# Editing a minibinder against an enzyme IIA component, one mutant at a time

The target is a PTS system enzyme IIA component from Chlamydiota, possibly one domain of a longer protein.

Target sequence: MKKIYNYIKEELIGFFDPKSRDEAIADMVEMAHAQFFLQDQEQFLKAIFEREKIVSTGIGLGVAIPHAKLTHVDDFFIVIGCLKNGVEWNAMDGQPVRIVFLIGGPDDKQTEYLQILSGLTVAIKDDARRKKILNAQSRAEIMDVFKNL

Starting binder, 93 residues: QSVKEFYRVYISYAEEGIANRGNPNLPDMNIIKILSVDFANYAEDKAARGDNNQDEEERELEDELLDALLEYYEDLDDPESREIRRRLRRIRQ

Every structure here is computed, and so is every effect on binding, judged from how a structure prediction model rates the interface; nothing has been measured.

1. The first mutant carries F6M/Y13L/D45M. In the starting binder, F6 and Y13 sit on helix 1. F6 rests on the target's L114 and S118, while Y13 hydrogen-bonds to T121 and the backbone of V122 and lies against T121 and K125. D45, on helix 2, only grazes Q110. Given F6M/Y13L/D45M, the variant is expected to fall far short of the starting design, which stays the best so far. M6 now makes slight contact with T111 and L114, L13 just brushes S118, and M45 has no lasting contact. Y10 does settle on L114, and I34 on I65. A likely factor is the loss of two aromatic rings and a hydroxyl, though the three edits can't be separated.

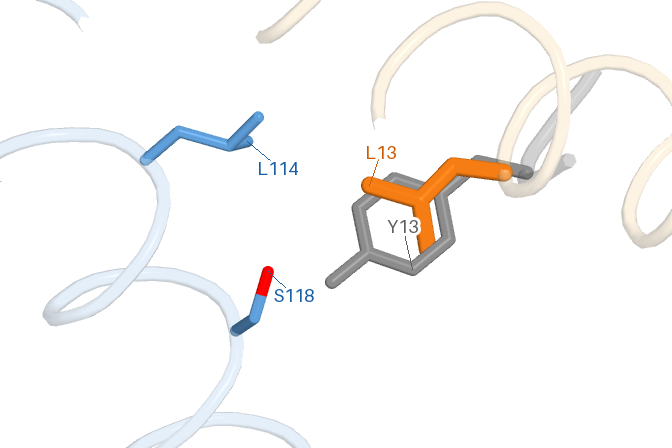
Close-up of Y13L near the target's L114 and S118, with the old side chain gray, the new one orange and the target's residues blue; the old binder is laid onto the new pose. Only one of the repeated predictions is pictured each time, with dashes for its possible hydrogen bonds; the text follows the consensus of the predictions, so the two can differ.

2. Next comes N30R/A40V, both on helix 2. N30 shares a backbone-to-backbone hydrogen bond with the target's I59 and leans on M92; A40 has no lasting contact with the target. Introducing N30R/A40V into the binder sharply lowers its predicted affinity for the target, so the starting design is still the one to beat. The modelled binder takes up a different pose, in which neither R30 nor V40 keeps a steady contact. Arginine is much larger than asparagine and carries a charge, which may be hard to accommodate here, but A40V could also play a part.

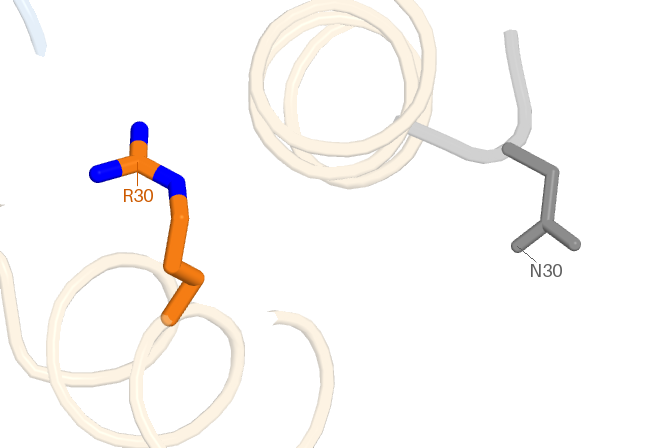
Close-up of N30R, with the old binder laid onto the new pose and no target residue close enough to be drawn.

3. This mutant pairs L35N on helix 2 with I84W on helix 4. L35 lightly touches the target's L117 and T121, and I84 does the same to V55. Given L35N/I84W, the model would expect binding that is greatly diminished, and the starting design stays in front. N35 loses its steady contact, while W84 still only skims V55. Y10 gains S118, but Y13 loses its hydrogen bond to T121 and E80 comes away from V55. Asparagine is polar where leucine is greasy, so it is probably a poor partner for L117. The tryptophan, for all its size, adds little visible contact.

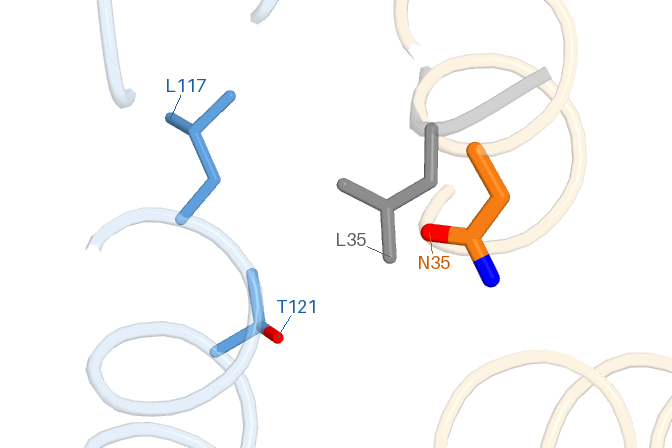
Close-up of L35N beside the target's L117 and T121.

4. I31F/E80A/I84Y touches two helices. I31, on helix 2, packs against the target's T121 and K125. On helix 4, E80 rests on V55 and I84 grazes it. Here's the takeaway for I31F/E80A/I84Y: predicted binding deteriorates badly, and the starting design remains the best so far. F31 keeps its neighbors and adds I59, yet A80 and Y84 have no steady contact. Y13 and M29 also let go of K125, and K33 leaves V55. Alanine is probably too short to replace E80's reach to V55. The gain at F31 shows that one extra contact need not rescue a design.

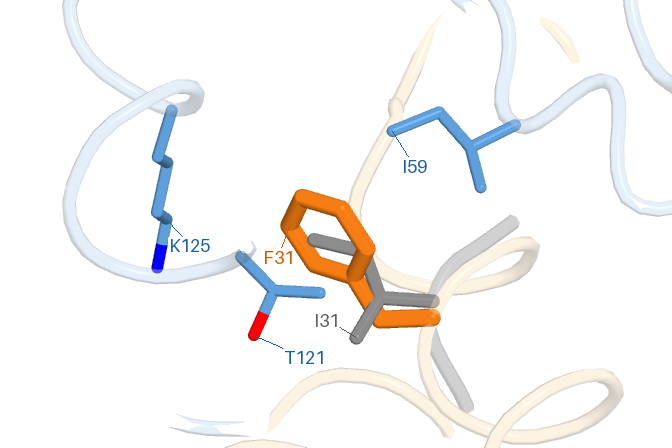
Close-up of I31F beside the target's I59, T121 and K125.

5. Position 31 returns in Q1L/I31R. Q1, in the loop before helix 1, makes light contact with the target's T111 and Q115, and I31 packs on T121 and K125 as before. Q1L/I31R may render the binder, relative to the best design so far, much less potent at binding the target, again by prediction, and the starting design is kept. The model does not settle on a trustworthy pose, so the new contacts can't be read. One plausible problem is charge: arginine puts a positive group where a greasy side chain sat next to K125, which is also positive.

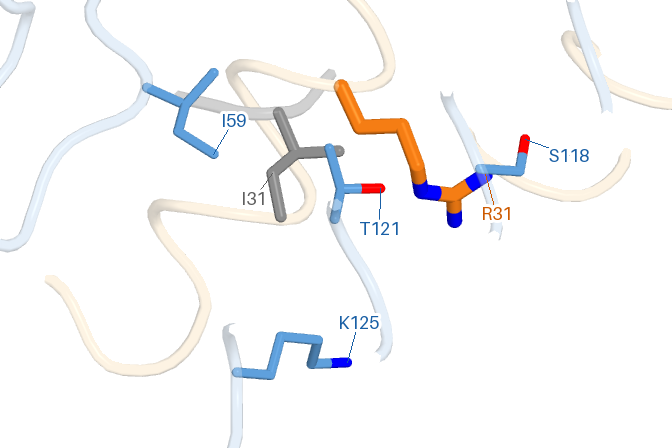
Close-up of I31R with the target's I59, S118, T121 and K125.

6. Y42H/D45S changes the far end of helix 2. Y42 lies against the target's Q110 and L114, and D45 brushes Q110. Carrying Y42H/D45S, the binder is predicted to bind far worse than the best design so far, which is still the start. H42 hydrogen-bonds to Q110 and stays packed on it, but gives up L114; S45 has no lasting contact. The pose shifts as well. F6 gains Q115, Y10 gains L114 and D28 forms a salt bridge with K125, while Y13 loses its packing on T121 and K125 and its bond to V122's backbone. Histidine's smaller, more polar ring may suit L114 less well than tyrosine's.

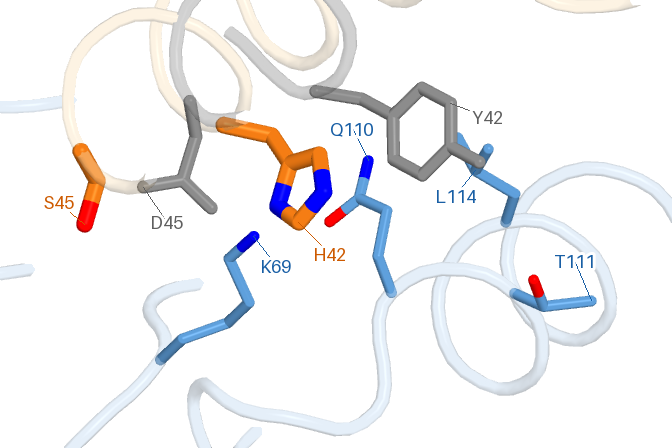
Close-up of Y42H and D45S near the target's K69, Q110, T111 and L114.

7. V3N/E5F/V37Y spans helices 1 and 2. V3 lightly touches the target's T111 and L114, E5 sits on M1, and V37 nestles against R51, I54 and V55. Given V3N/E5F/V37Y, the variant is expected to fall well short of the best design so far, so the start holds its place. N3 keeps only a brush with T111, and F5 still sits on M1. Y37 keeps I54 but loses R51 and V55. Around it, K33 and E80 leave V55, and I34 drops its backbone hydrogen bond to R51. Tyrosine is much bulkier than valine and may crowd this spot.

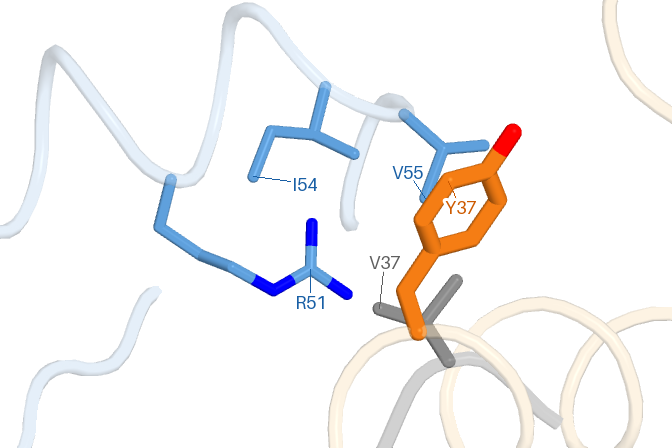
Close-up of V37Y beside the target's R51, I54 and V55.

8. N30Q/D38E stays on helix 2. N30 has its backbone bond with the target's I59 and its packing on M92; D38 forms a salt bridge with R51, hydrogen-bonds to H67, and lies against H67 and L117. Introducing N30Q/D38E into the binder raises its predicted affinity for the target, and both edits are carried forward. Q30's side chain now bonds to the backbone of S56 and packs on I59. E38 keeps R51, H67's hydrogen bond and L117. L26 gains M92 and D93, and D28 replaces E16 as K125's salt-bridge partner, though M29 leaves I59 and L61. Each edit lengthens a side chain while keeping its chemical group, which may help it reach; the credit can't be divided.

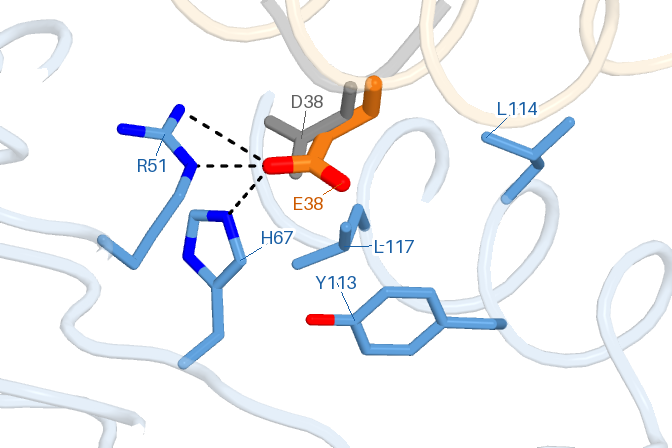
Close-up of D38E with the target's R51, H67, Y113, L114 and L117.

9. Built on that design, Y10L/N25S/N41D changes helix 1, the loop after it and helix 2. None of Y10, N25 and N41 has a steady contact with the target. Given Y10L/N25S/N41D, the model would expect binding that is improved, and all three edits join the best design so far. L10, S25 and D41 still don't touch the target steadily. Nearby, L35 gains T121 and V3 loses T111. These small changes don't explain the gain, and nothing shows which edit matters.

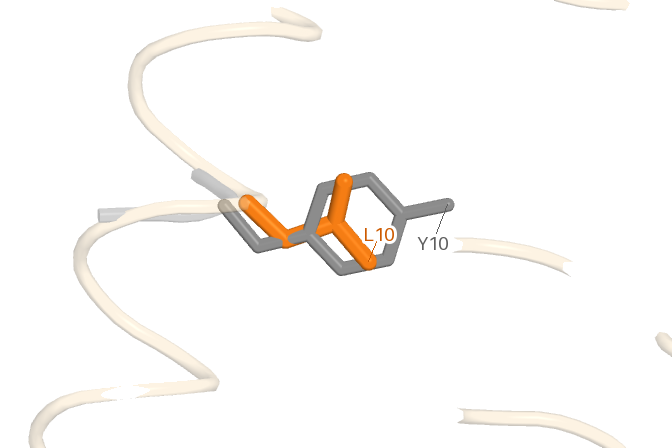
Close-up of Y10L, with no target residue close enough to be drawn.

10. S2D/F6I/Y42T works along one edge of the interface. S2 makes a backbone hydrogen bond to the target's Q115, F6 packs on L114 and S118, and Y42 on Q110 and L114. Here's the takeaway for S2D/F6I/Y42T: predicted binding deteriorates markedly, and the best design so far is unchanged. D2 bonds to Q115 and rests on it, I6 trades S118 for Q115, and T42 keeps only Q110. V3 gains T111 and K33 gains V55, but V9 leaves S118 and Y13 leaves T121. Both aromatic rings are gone, which probably leaves less surface against L114.

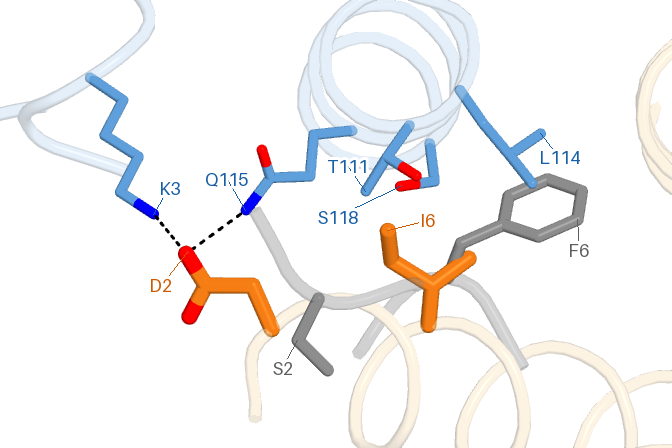
Close-up of F6I and S2D near the target's K3, T111, L114, Q115 and S118.

11. F6R/P27I pairs helix 1 with the start of helix 2. F6 still lies on the target's L114 and S118, and P27 on L61. F6R/P27I may render the binder, relative to the best design so far, far less potent at binding the target, the model predicts; neither edit is kept. R6 hydrogen-bonds to T111 and packs on T111 and Q115, leaving L114 and S118, while I27 holds on to L61. K33 gains V55, but Y13 loses its packing on T121 and K125, and L26 leaves D93. A charged arginine is a likely mismatch for the greasy L114, even with a new hydrogen bond.

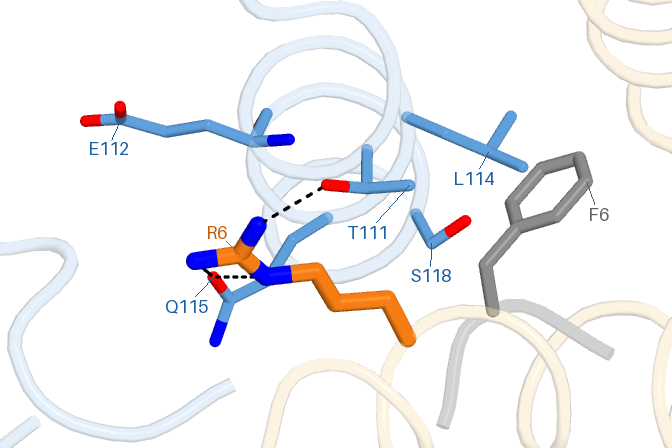
Close-up of F6R near the target's T111, E112, L114, Q115 and S118.

12. I31F/E38D revisits two helix 2 positions. I31 now packs on the target's I59, T121 and K125; E38 has its salt bridge with R51, its hydrogen bond to H67 and its packing on L117. Carrying I31F/E38D, the binder is predicted to bind worse than the best design so far, which stands. F31 swaps K125 for I124. D38 keeps all of E38's contacts and adds packing on H67. V9 gains V122, K33 gains V55 and I34 gains a backbone bond to R51, while Y13 loses its hydrogen bond to T121 and L35 leaves S118. The contacts give no clear reason for the drop.

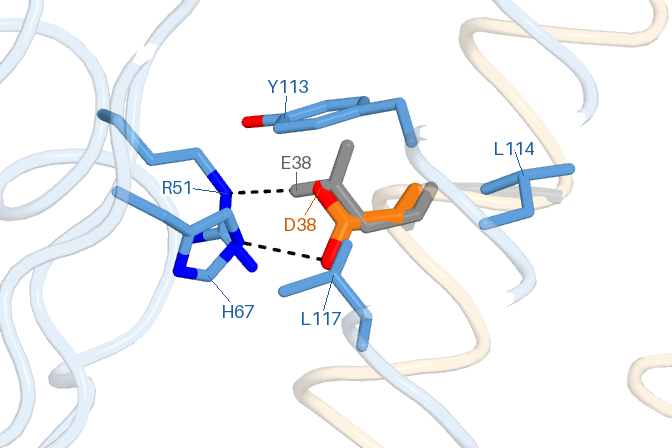
Close-up of E38D with the target's R51, H67, Y113, L114 and L117.

13. Y13W/L35W places two tryptophans at the helix 1 and helix 2 face. Y13 hydrogen-bonds to the target's T121 and packs on T121 and K125; L35 packs on L117, S118 and T121. Given Y13W/L35W, the variant is expected to fall short of the best design so far, and it is set aside. W13 keeps its packing and adds V122, but loses the hydrogen bond. W35 gains one to T121 and gives up L117. P27 picks up G60 and D93, K33 picks up V55, and V9 leaves S118. Tryptophan is far larger than leucine, so a poorer fit at position 35 is one possibility.

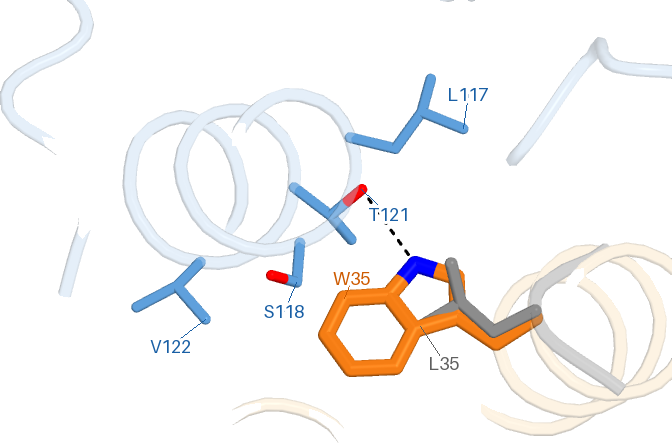
Close-up of L35W beside the target's L117, S118, T121 and V122.

14. V3L/I31L/L35F exchanges one greasy side chain for another at each site. V3 skims the target's T111 and L114, I31 packs on I59, T121 and K125, and L35 on L117, S118 and T121. Introducing V3L/I31L/L35F into the binder lowers its predicted affinity for the target, so the best design so far is retained. L3 packs more firmly on its two neighbors and F35 keeps all of its own, but L31 holds only T121. V9 trades S118 for V122, P27 gains G60 and K33 gains V55, while Y13 loses both its bond to T121 and its packing there. Leucine and isoleucine are equally greasy, so shape may matter at position 31.

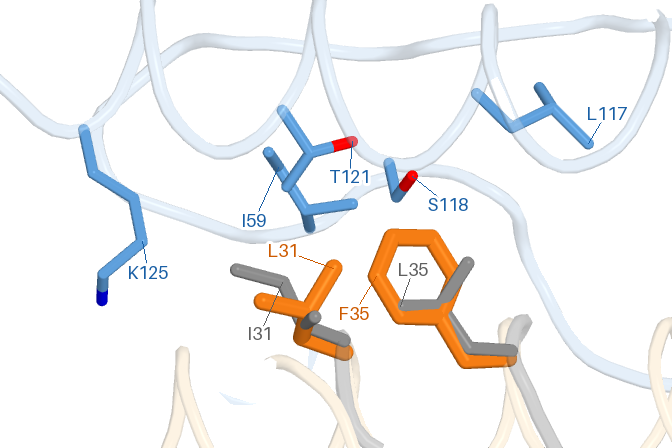
Close-up of L35F and I31L near the target's I59, L117, S118, T121 and K125.

15. V3G/E38F removes a side chain at one site and a charge at another. V3 lightly touches the target's T111 and L114, and E38 holds R51, H67 and L117. Given V3G/E38F, the model would expect binding that is severely diminished, and the best design so far carries on. G3 only grazes T111. F38 spreads over H67, K69, Y113, L114 and L117, but the salt bridge with R51 and the hydrogen bond to H67 are gone. K33 gains V55, Y13 loses its packing on T121 and L35 leaves S118. Phenylalanine can't pair with R51's charge, a likely cost that wider packing doesn't seem to repay.

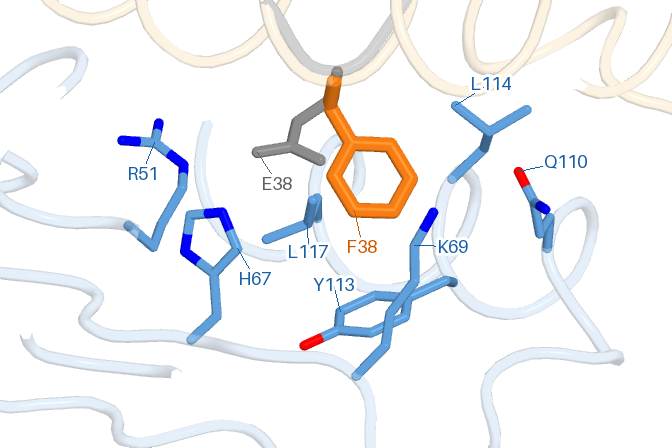
Close-up of E38F with the target's R51, H67, K69, Q110, Y113, L114 and L117.

16. Y13I/L26M/P27N returns to helix 1 and the start of helix 2. Y13 has its bond to the target's T121 and its packing on T121 and K125, L26 sits on M92 and D93, and P27 on L61. Here's the takeaway for Y13I/L26M/P27N: predicted binding deteriorates, and none of the three is adopted. I13 has no steady contact, M26 keeps both of L26's, and N27 keeps L61 while its side chain bonds to I59's backbone. L35 also leaves T121. Isoleucine is smaller than tyrosine and has no hydroxyl, so position 13 is a plausible weak point.

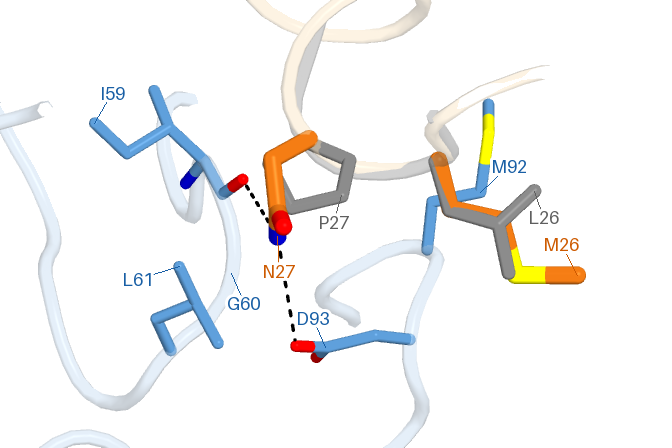
Close-up of P27N and L26M near the target's I59, G60, L61, M92 and D93.

The overall best is the ninth mutant, which carries N30Q/D38E and Y10L/N25S/N41D and is predicted to bind far better than the start.

Final binder: QSVKEFYRVLISYAEEGIANRGNPSLPDMQIIKILSVEFADYAEDKAARGDNNQDEEERELEDELLDALLEYYEDLDDPESREIRRRLRRIRQ

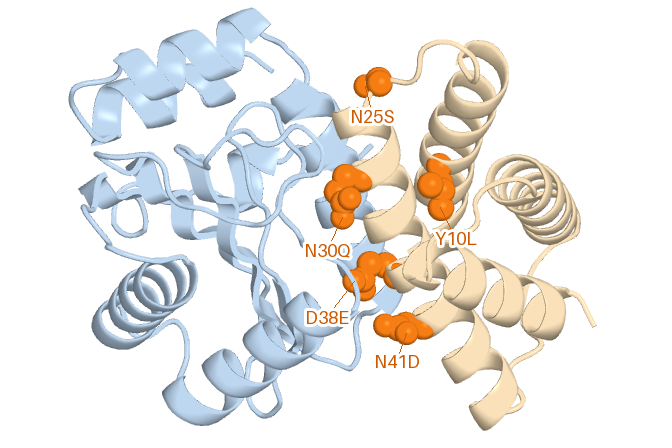
The whole final complex, with the target pale blue, the binder pale orange and the side chains that differ from the start shown as orange spheres.

What does this target want from a binder? The predictions favor two helices working together. On helix 1, position 6 calls for a phenylalanine against L114 and S118; methionine, isoleucine and arginine all appear in weaker mutants. Position 13 favors tyrosine, which offers both a ring and a hydrogen bond to T121. Leucine, isoleucine and even tryptophan do worse in company.

On helix 2, position 38 wants an acid for R51 and H67, with glutamate looking better than aspartate, and phenylalanine a poor substitute. Position 30 seems to suit glutamine and not arginine. Positions 31 and 35 favor isoleucine and leucine: polar, charged or bulkier replacements all sit in losing mutants, as does leucine at 31. Valine at 37 and tyrosine at 42 also look worth keeping. An acid near K125, as at D28, makes sense on charge.

Avoid positive charge beside K125, and don't judge an edit by its new contacts alone, since several weaker mutants gain some. Nearly all of these lessons come from edits made together, so they are leads to test one at a time.